Mutants of a minibinder against an Amycolatopsis envelope stress protein

The surface covered by this 70-residue minibinder consisted of an exposed strand edge, the helix beside it and the adjoining loops. It belonged to an Asp23/Gls24 family envelope stress response protein from Amycolatopsis. All structures and binding outcomes described here were predicted by computer, and none was measured.

Target sequence: MSLAAEVIEDRGRTTLEPRVVKKIAGHAAGEVPGVGSGAKVDATIDRESATLTVSLAVRYPESVARTTEAARAHVVARTAELTGLSVPKVDIVVTALQSEETGKRRVR

Starting binder sequence: DPNVLRRINLELPYGVSATIFFLKSGKIRVIVRTVTPEYHTNVFLEVDGDDPEAAAYIGNPIRDTVRIAQ

Predicted starting complex, target first:
């Protein structure tokens, strides 16, 4: 094992697989209050930046705007913390407005 | 888009804008965009236009996004 190889690996977080970023961001989205289970993330990485598309459900009657902004802020922070990537753009697709009492005909 | 019957564009303060699409399917699609010096966010949601509460679900995210961006 060469010392140069270890130094490169220590500094070599520069070639992250999109799969890793997607897992980090998806977990972060799920940590946000009001976000339903099963959040999914697509990621496009360009050098030191990532653009994320987060598909998530919002639990009714939570505010869509507040929940999606909290998700944006948290996902950006966790992704930057764990990968070093900046995330200047996040698209959020609200796939459902979920009720805790699913089966009652109130919301889709 | 051939599936769009009507489109409303709203320019709002604090870097917020919204587009409301009324679709042939009866669904209403809303895109709320926020662009500030710090970030760019698009939020997409779609509701059934047949839902009697649909108007509230459209207007609230738009108004609330402006409040947050303020």
């Amino acid at each position: 094992m060469s010392l140069a190889a270890e130094v490169i690996e220590d500094r070599g977080r520069t070639t992250l697989e999109p799969r890793v970023v997607k897992k980090i961001a998806g977990h972060a989205a799920g940590e946000v209050p009001g976000v339903g289970s099963g959040a999914k993330v697509d990621a496009t990485i360009d050098r030191e930046s990532a653009t994320l598309t987060v598909s998530l459900a919002v639990r009714y009657p939570e505010s869509v705007a507040r929940t999606t902004e909290a998700a944006r802020a948290h996902v950006v922070a966790r992704t930057a913390e764990l990968t070093g990537l900046s995330v200047p753009k996040v698209d959020i697709v609200v796939t459902a407005l979920q009720s805790e009492e699913t089966g009652k005909r109130r919301v889709r | 888009d051939p599936n769009v019957l009507r489109r409303i564009n709203l320019e709002l303060p604090y870097g917020v804008s919204a587009t409301i699409f009324f679709l042939k399917s009866g669904k209403i699609r809303v895109i709320v965009r926020t662009v500030t010096p710090e970030y760019h966010t698009n939020v997409f949601l779609e509701v059934d236009g047949d839902d009697p509460e649909a108007a509230a679900y459209i207007g609230n995210p738009i108004r609330d996004t402006v409040r947050i961006a303020q």

In the starting model, the binder's fourth strand paired with the target backbone from Pro88 to Val94, while its helix lay against the target's helix and the preceding loop. Each mutant was made from, and compared with, the best design so far, called the incumbent.

The first mutant had tryptophan in place of Asn42. This strand residue had made backbone hydrogen bonds with target Val90 and Ile92, and another hydrogen bond to Asp91. Predicted affinity decreased sharply. The mutant could not be placed reliably on the target; plausibly, the bulky indole could not stand in for a small amide next to Asp91.

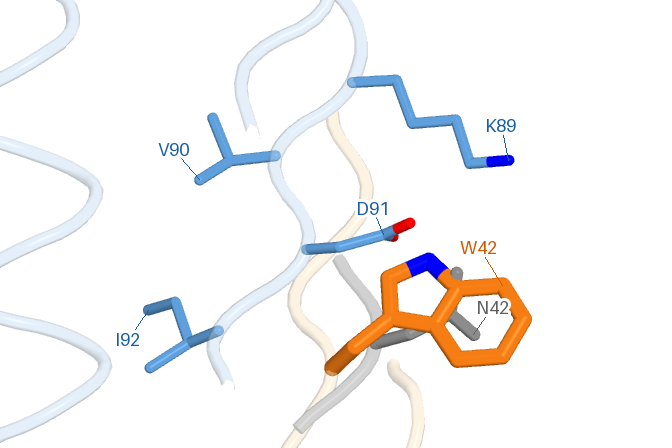
Tryptophan (orange) in place of Asn42 (gray), overlaid on the incumbent's pose, with target Lys89 to Ile92 in blue. These views use one predicted model apiece and draw its polar contacts as dashes; only those that persist from model to model count as bonds in the text.

Next came serine in place of Asp64, a binder helix residue that hydrogen-bonded to target Ser63. This mutant scored far below the incumbent, and its binding mode was uncertain. Serine can form hydrogen bonds, but perhaps lacked the reach or negative charge suited to a site near target Arg66.

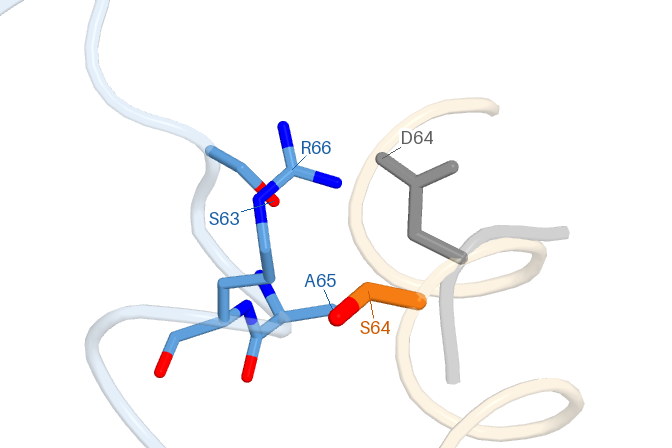
Serine in place of Asp64, overlaid on the incumbent's pose near target Ser63, Ala65 and Arg66.

Asparagine in place of Tyr39 replaced a ring on the pairing strand that rested against target Arg72. The mutation was predicted to be severely damaging, and no convincing complex emerged. Aromatic rings offer arginine a broad packing face, which a short amide probably could not supply.

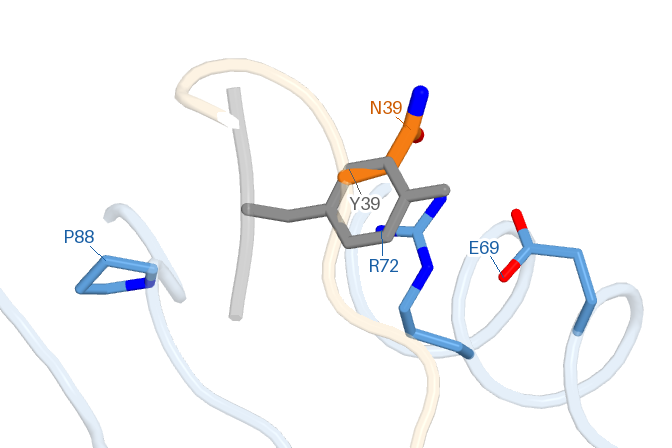
Asparagine in place of Tyr39, overlaid on the incumbent's pose near target Glu69, Arg72 and Pro88.

At the strand's other end, tyrosine in place of Asp48 changed a residue that only grazed the target's terminal Arg108. Predicted affinity fell steeply, leaving no dependable pose. So slight a contact did not explain the loss.

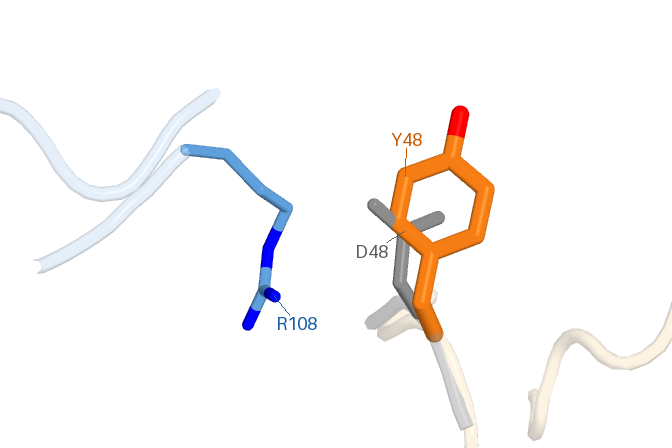
Tyrosine in place of Asp48, overlaid on the incumbent's pose near target Arg108.

The neighbouring mutation, aspartate in place of Val47, also involved a residue that just brushed target Arg108. It scored far below the incumbent, with no settled placement. Valine favors strands and aspartate does not, so the binder's own structure may have suffered.

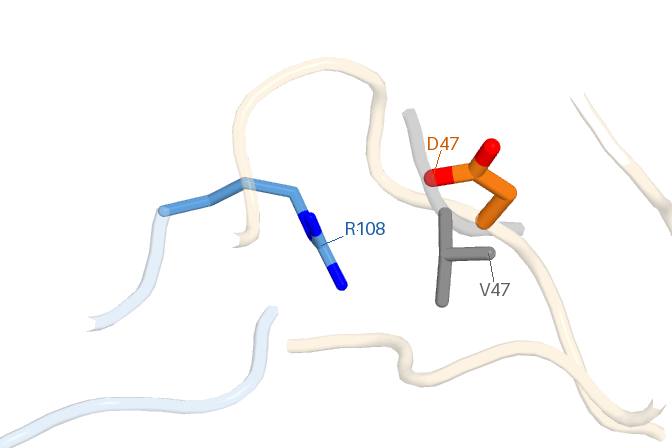
Aspartate in place of Val47, overlaid on the incumbent's pose near target Arg108.

Methionine in place of Asp64 revisited the hydrogen-bond partner of target Ser63. A large decrease in predicted affinity followed. The complex was too uncertain to interpret, but a neutral, largely nonpolar side chain would be a poor substitute for a carboxylate accepting that bond.

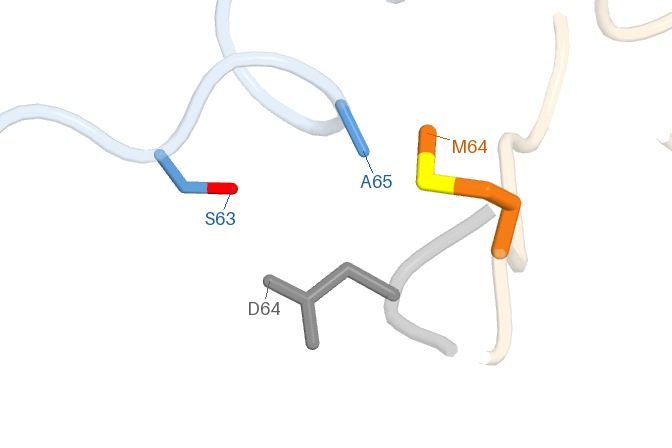
Methionine in place of Asp64, overlaid on the incumbent's pose near target Ser63 and Ala65.

With alanine in place of Tyr39, the side chain lying against target Arg72 became a methyl group. This was predicted to be highly damaging and gave no reliable pose. Together with the asparagine result, it suggested that the ring mattered.

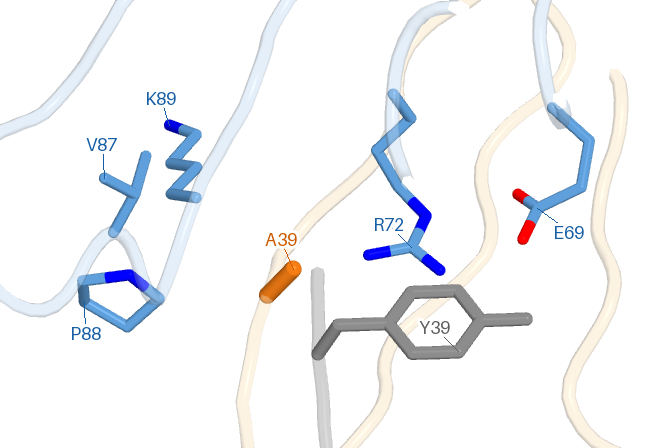
Alanine in place of Tyr39, overlaid on the incumbent's pose near target Glu69, Arg72 and Pro88.

A double mutant in the binder helix had methionine in place of Thr65 and leucine in place of Ile68. The threonine had scarcely reached target Ala65, whereas the isoleucine sat against Ala65, Arg66 and Glu69. The pair scored far below the incumbent, still the starting design, and could not be positioned with confidence. The fit between the helices may have been disturbed, though neither mutation could be blamed alone.

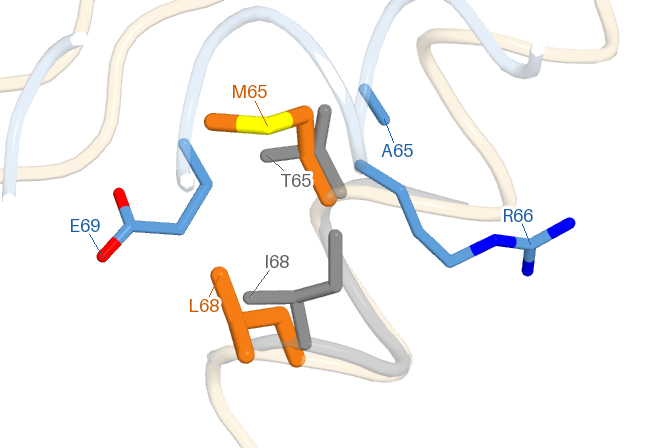
Methionine in place of Thr65 and leucine in place of Ile68, overlaid on the incumbent's pose near target Ala65, Arg66 and Glu69.

Threonine in place of Phe44 altered a strand residue that lay over target Asp91 and Val93 and paired through its backbone with Ile92 and Val94. Predicted affinity increased, and this mutant became the incumbent. Thr44 kept the backbone bonds without the ring's packing. Its branched, strand-favoring side chain may have supported the pairing and suited the charged Asp91 nearby better than a large hydrophobic ring did.

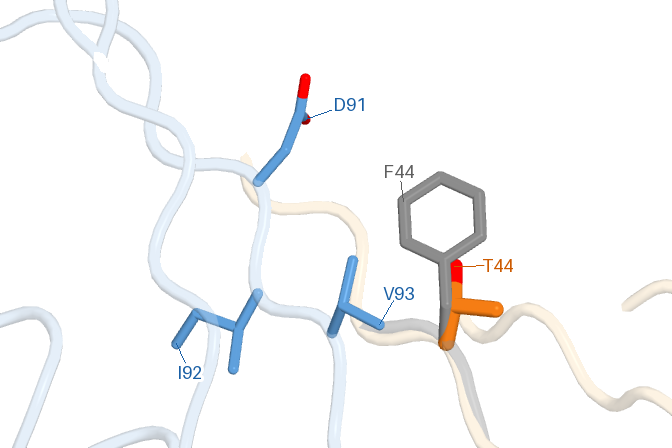
Threonine in place of Phe44, beside target Asp91, Ile92 and Val93.

Aspartate in place of Leu12 lay in the binder's first strand, where the leucine had no consistent target contact. The mutant scored far below the new incumbent. Asp12 made no consistent contact either, although binder Tyr57 gained packing against target Pro61 and Val64 and a hydrogen bond to the Glu62 backbone. These gains did not explain the result; the charge may have disrupted hydrophobic packing within the binder.

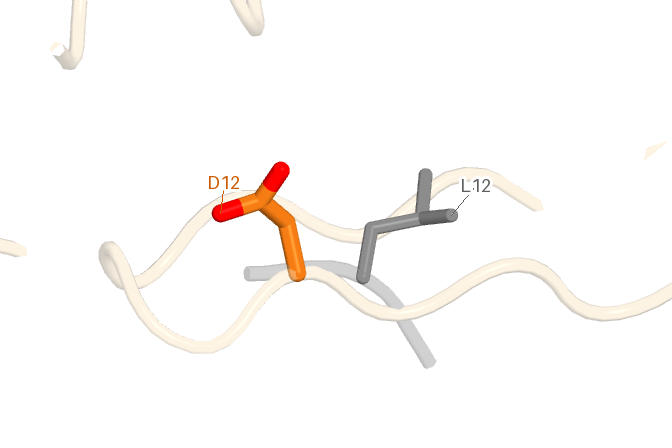
Aspartate in place of Leu12, with no target residue close enough to show.

Another pair combined tryptophan in place of Thr41, which touched target Arg72, with methionine in place of Thr65, at the fringe of target Ala65. It was predicted to be very damaging, and no trustworthy pose resulted. Crowding was a possible cause. Both mutants containing Met65 had fared badly, but neither isolated it.

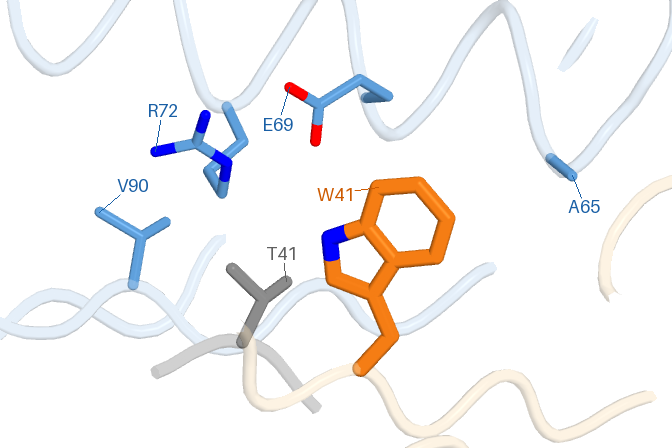
Tryptophan in place of Thr41, with target Ala65, Glu69, Arg72 and Val90.

Glutamate in place of both Asn42 and Asp64 changed the hydrogen-bond partners of target Asp91 and Ser63, respectively. Predicted affinity decreased greatly. Glu64 kept the Ser63 bond and formed a salt bridge with target Arg66, while Glu42 kept its backbone pairing but brought a negative charge close to Asp91. That repulsion seemed the likelier cause, although the mutations were not separated.

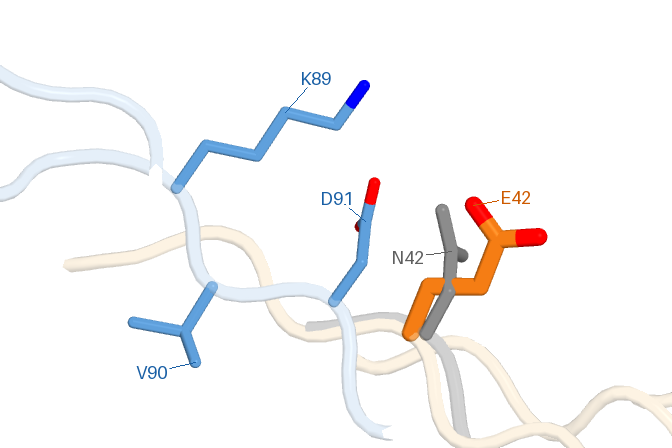
Glutamate in place of Asn42, beside target Lys89, Val90 and Asp91.

Methionine in place of Pro61 changed the binder helix where it met target Val64. The mutation was predicted to be advantageous and joined Thr44 in the incumbent. Met61 still touched Val64; elsewhere, binder Thr41 gained a hydrogen bond to the target Val90 backbone, and binder Val43 reached target Ile92. Proline lacks a backbone amide hydrogen, so methionine may have regularized the helix while providing an adaptable hydrophobic contact.

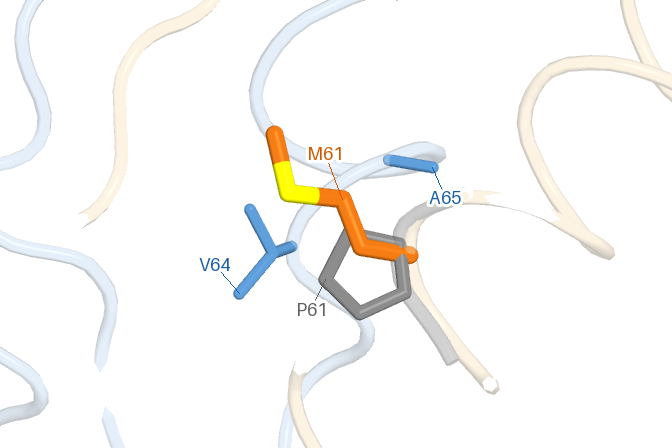
Methionine in place of Pro61, beside target Val64 and Ala65.

Tyrosine in place of Asp64 replaced a carboxylate that by now both hydrogen-bonded to target Ser63 and formed a salt bridge with Arg66. This mutant scored far below the incumbent. The ring lay against target Ala65, Arg66 and Glu69, making neither polar interaction. Binder Ile68 lost target Ala65 and Arg66, and binder Tyr57 lost target Tyr60, though binder Leu45 gained target Val64. The new packing apparently could not repay the loss of the acid and of its neighbours' contacts.

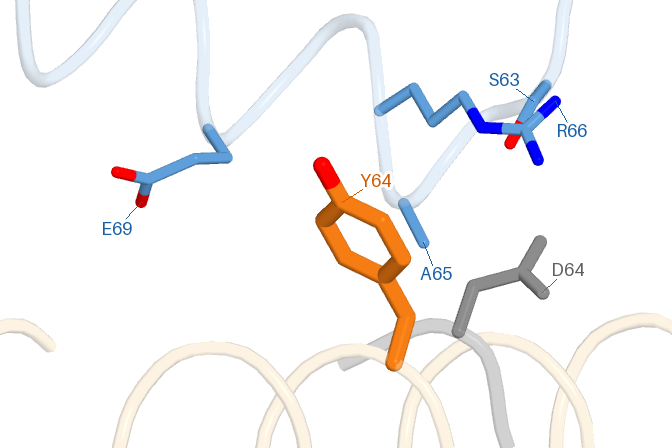
Tyrosine in place of Asp64, with target Ser63, Ala65, Arg66 and Glu69.

Glutamate in place of His40 came together with isoleucine in place of Tyr57. The histidine had paired with the backbone of target Pro88 and Val90 and leaned on Lys89; the tyrosine, in the binder helix, touched target Tyr60 and Leu97. Predicted affinity increased, and both mutations were carried forward. The new residues kept those contacts, while binder Asn42 lost its backbone bond to target Val90. Glutamate may have complemented the positive Lys89, or isoleucine may have fitted more compactly, but their contributions could not be separated.

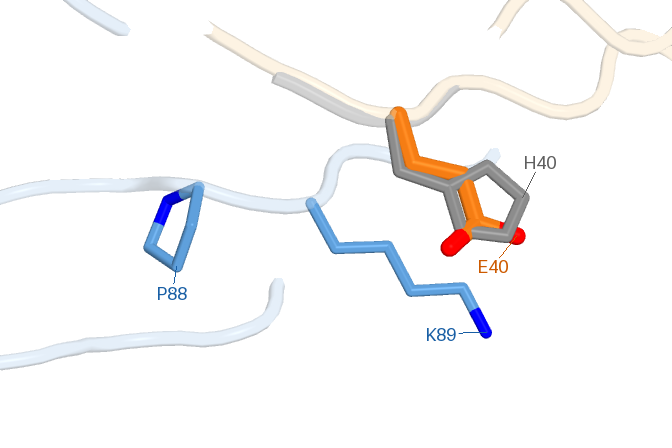
Glutamate in place of His40, beside target Pro88 and Lys89.

Histidine in place of Tyr39 and isoleucine in place of Thr44 changed the ring against target Arg72 and the residue paired with Ile92 and Val94. The combination was predicted to be tolerated, scoring about level with the incumbent, which was retained. His39 touched target Arg72 and Pro88, and Ile44 kept the pairing and added contact with Val93. Binder Asn42 regained its backbone bond to Val90 but lost one to Asp91, and the links from binder Thr41 to Val90 and from binder Val43 to Ile92 disappeared. Keeping a ring and a branched side chain probably preserved the essentials, though opposing effects could have cancelled.

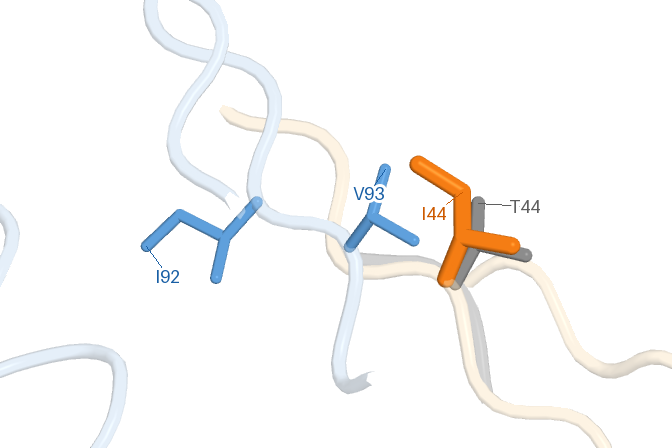
Isoleucine in place of Thr44, beside target Ile92 and Val93.

The best design overall thus carried Glu40, Thr44, Ile57 and Met61. It scored far above the start, and its interface was predicted with confidence.

Final binder sequence: DPNVLRRINLELPYGVSATIFFLKSGKIRVIVRTVTPEYETNVTLEVDGDDPEAAAIIGNMIRDTVRIAQ

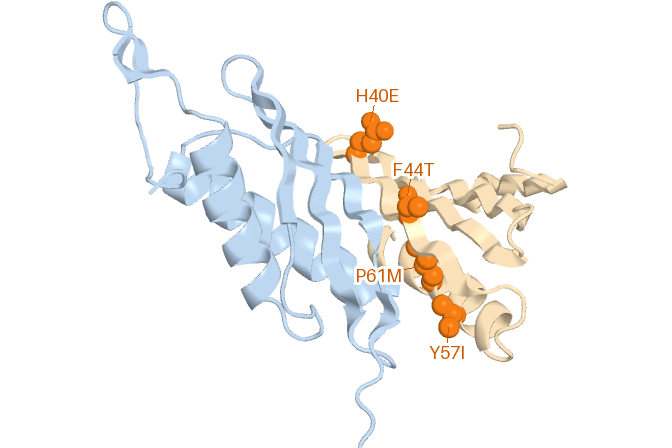
The final complex, with the target pale blue, the binder pale orange and side chains that differ from the start as orange spheres.

Against this target, the predictions favored a binder strand whose positions 40, 42 and 44 paired with the edge from Pro88 to Val94. They preferred an aromatic ring at 39 against target Arg72, a small neutral amide at 42 beside target Asp91, and threonine, or possibly isoleucine, at 44. Glutamate at 40, beside target Lys89, was favored together with isoleucine at 57, against target Tyr60 and Leu97. Elsewhere on the binder helix, the best model had methionine at 61 on target Val64, aspartate at 64 engaging target Ser63 and Arg66, and isoleucine at 68 against the target helix.

The predictions argued against removing the ring at 39 or the acid at 64, and against bulk or, less certainly, negative charge at 42. They also favored keeping binder Leu12, Val47 and Asp48, whose replacement was costly despite little or no contact with the target.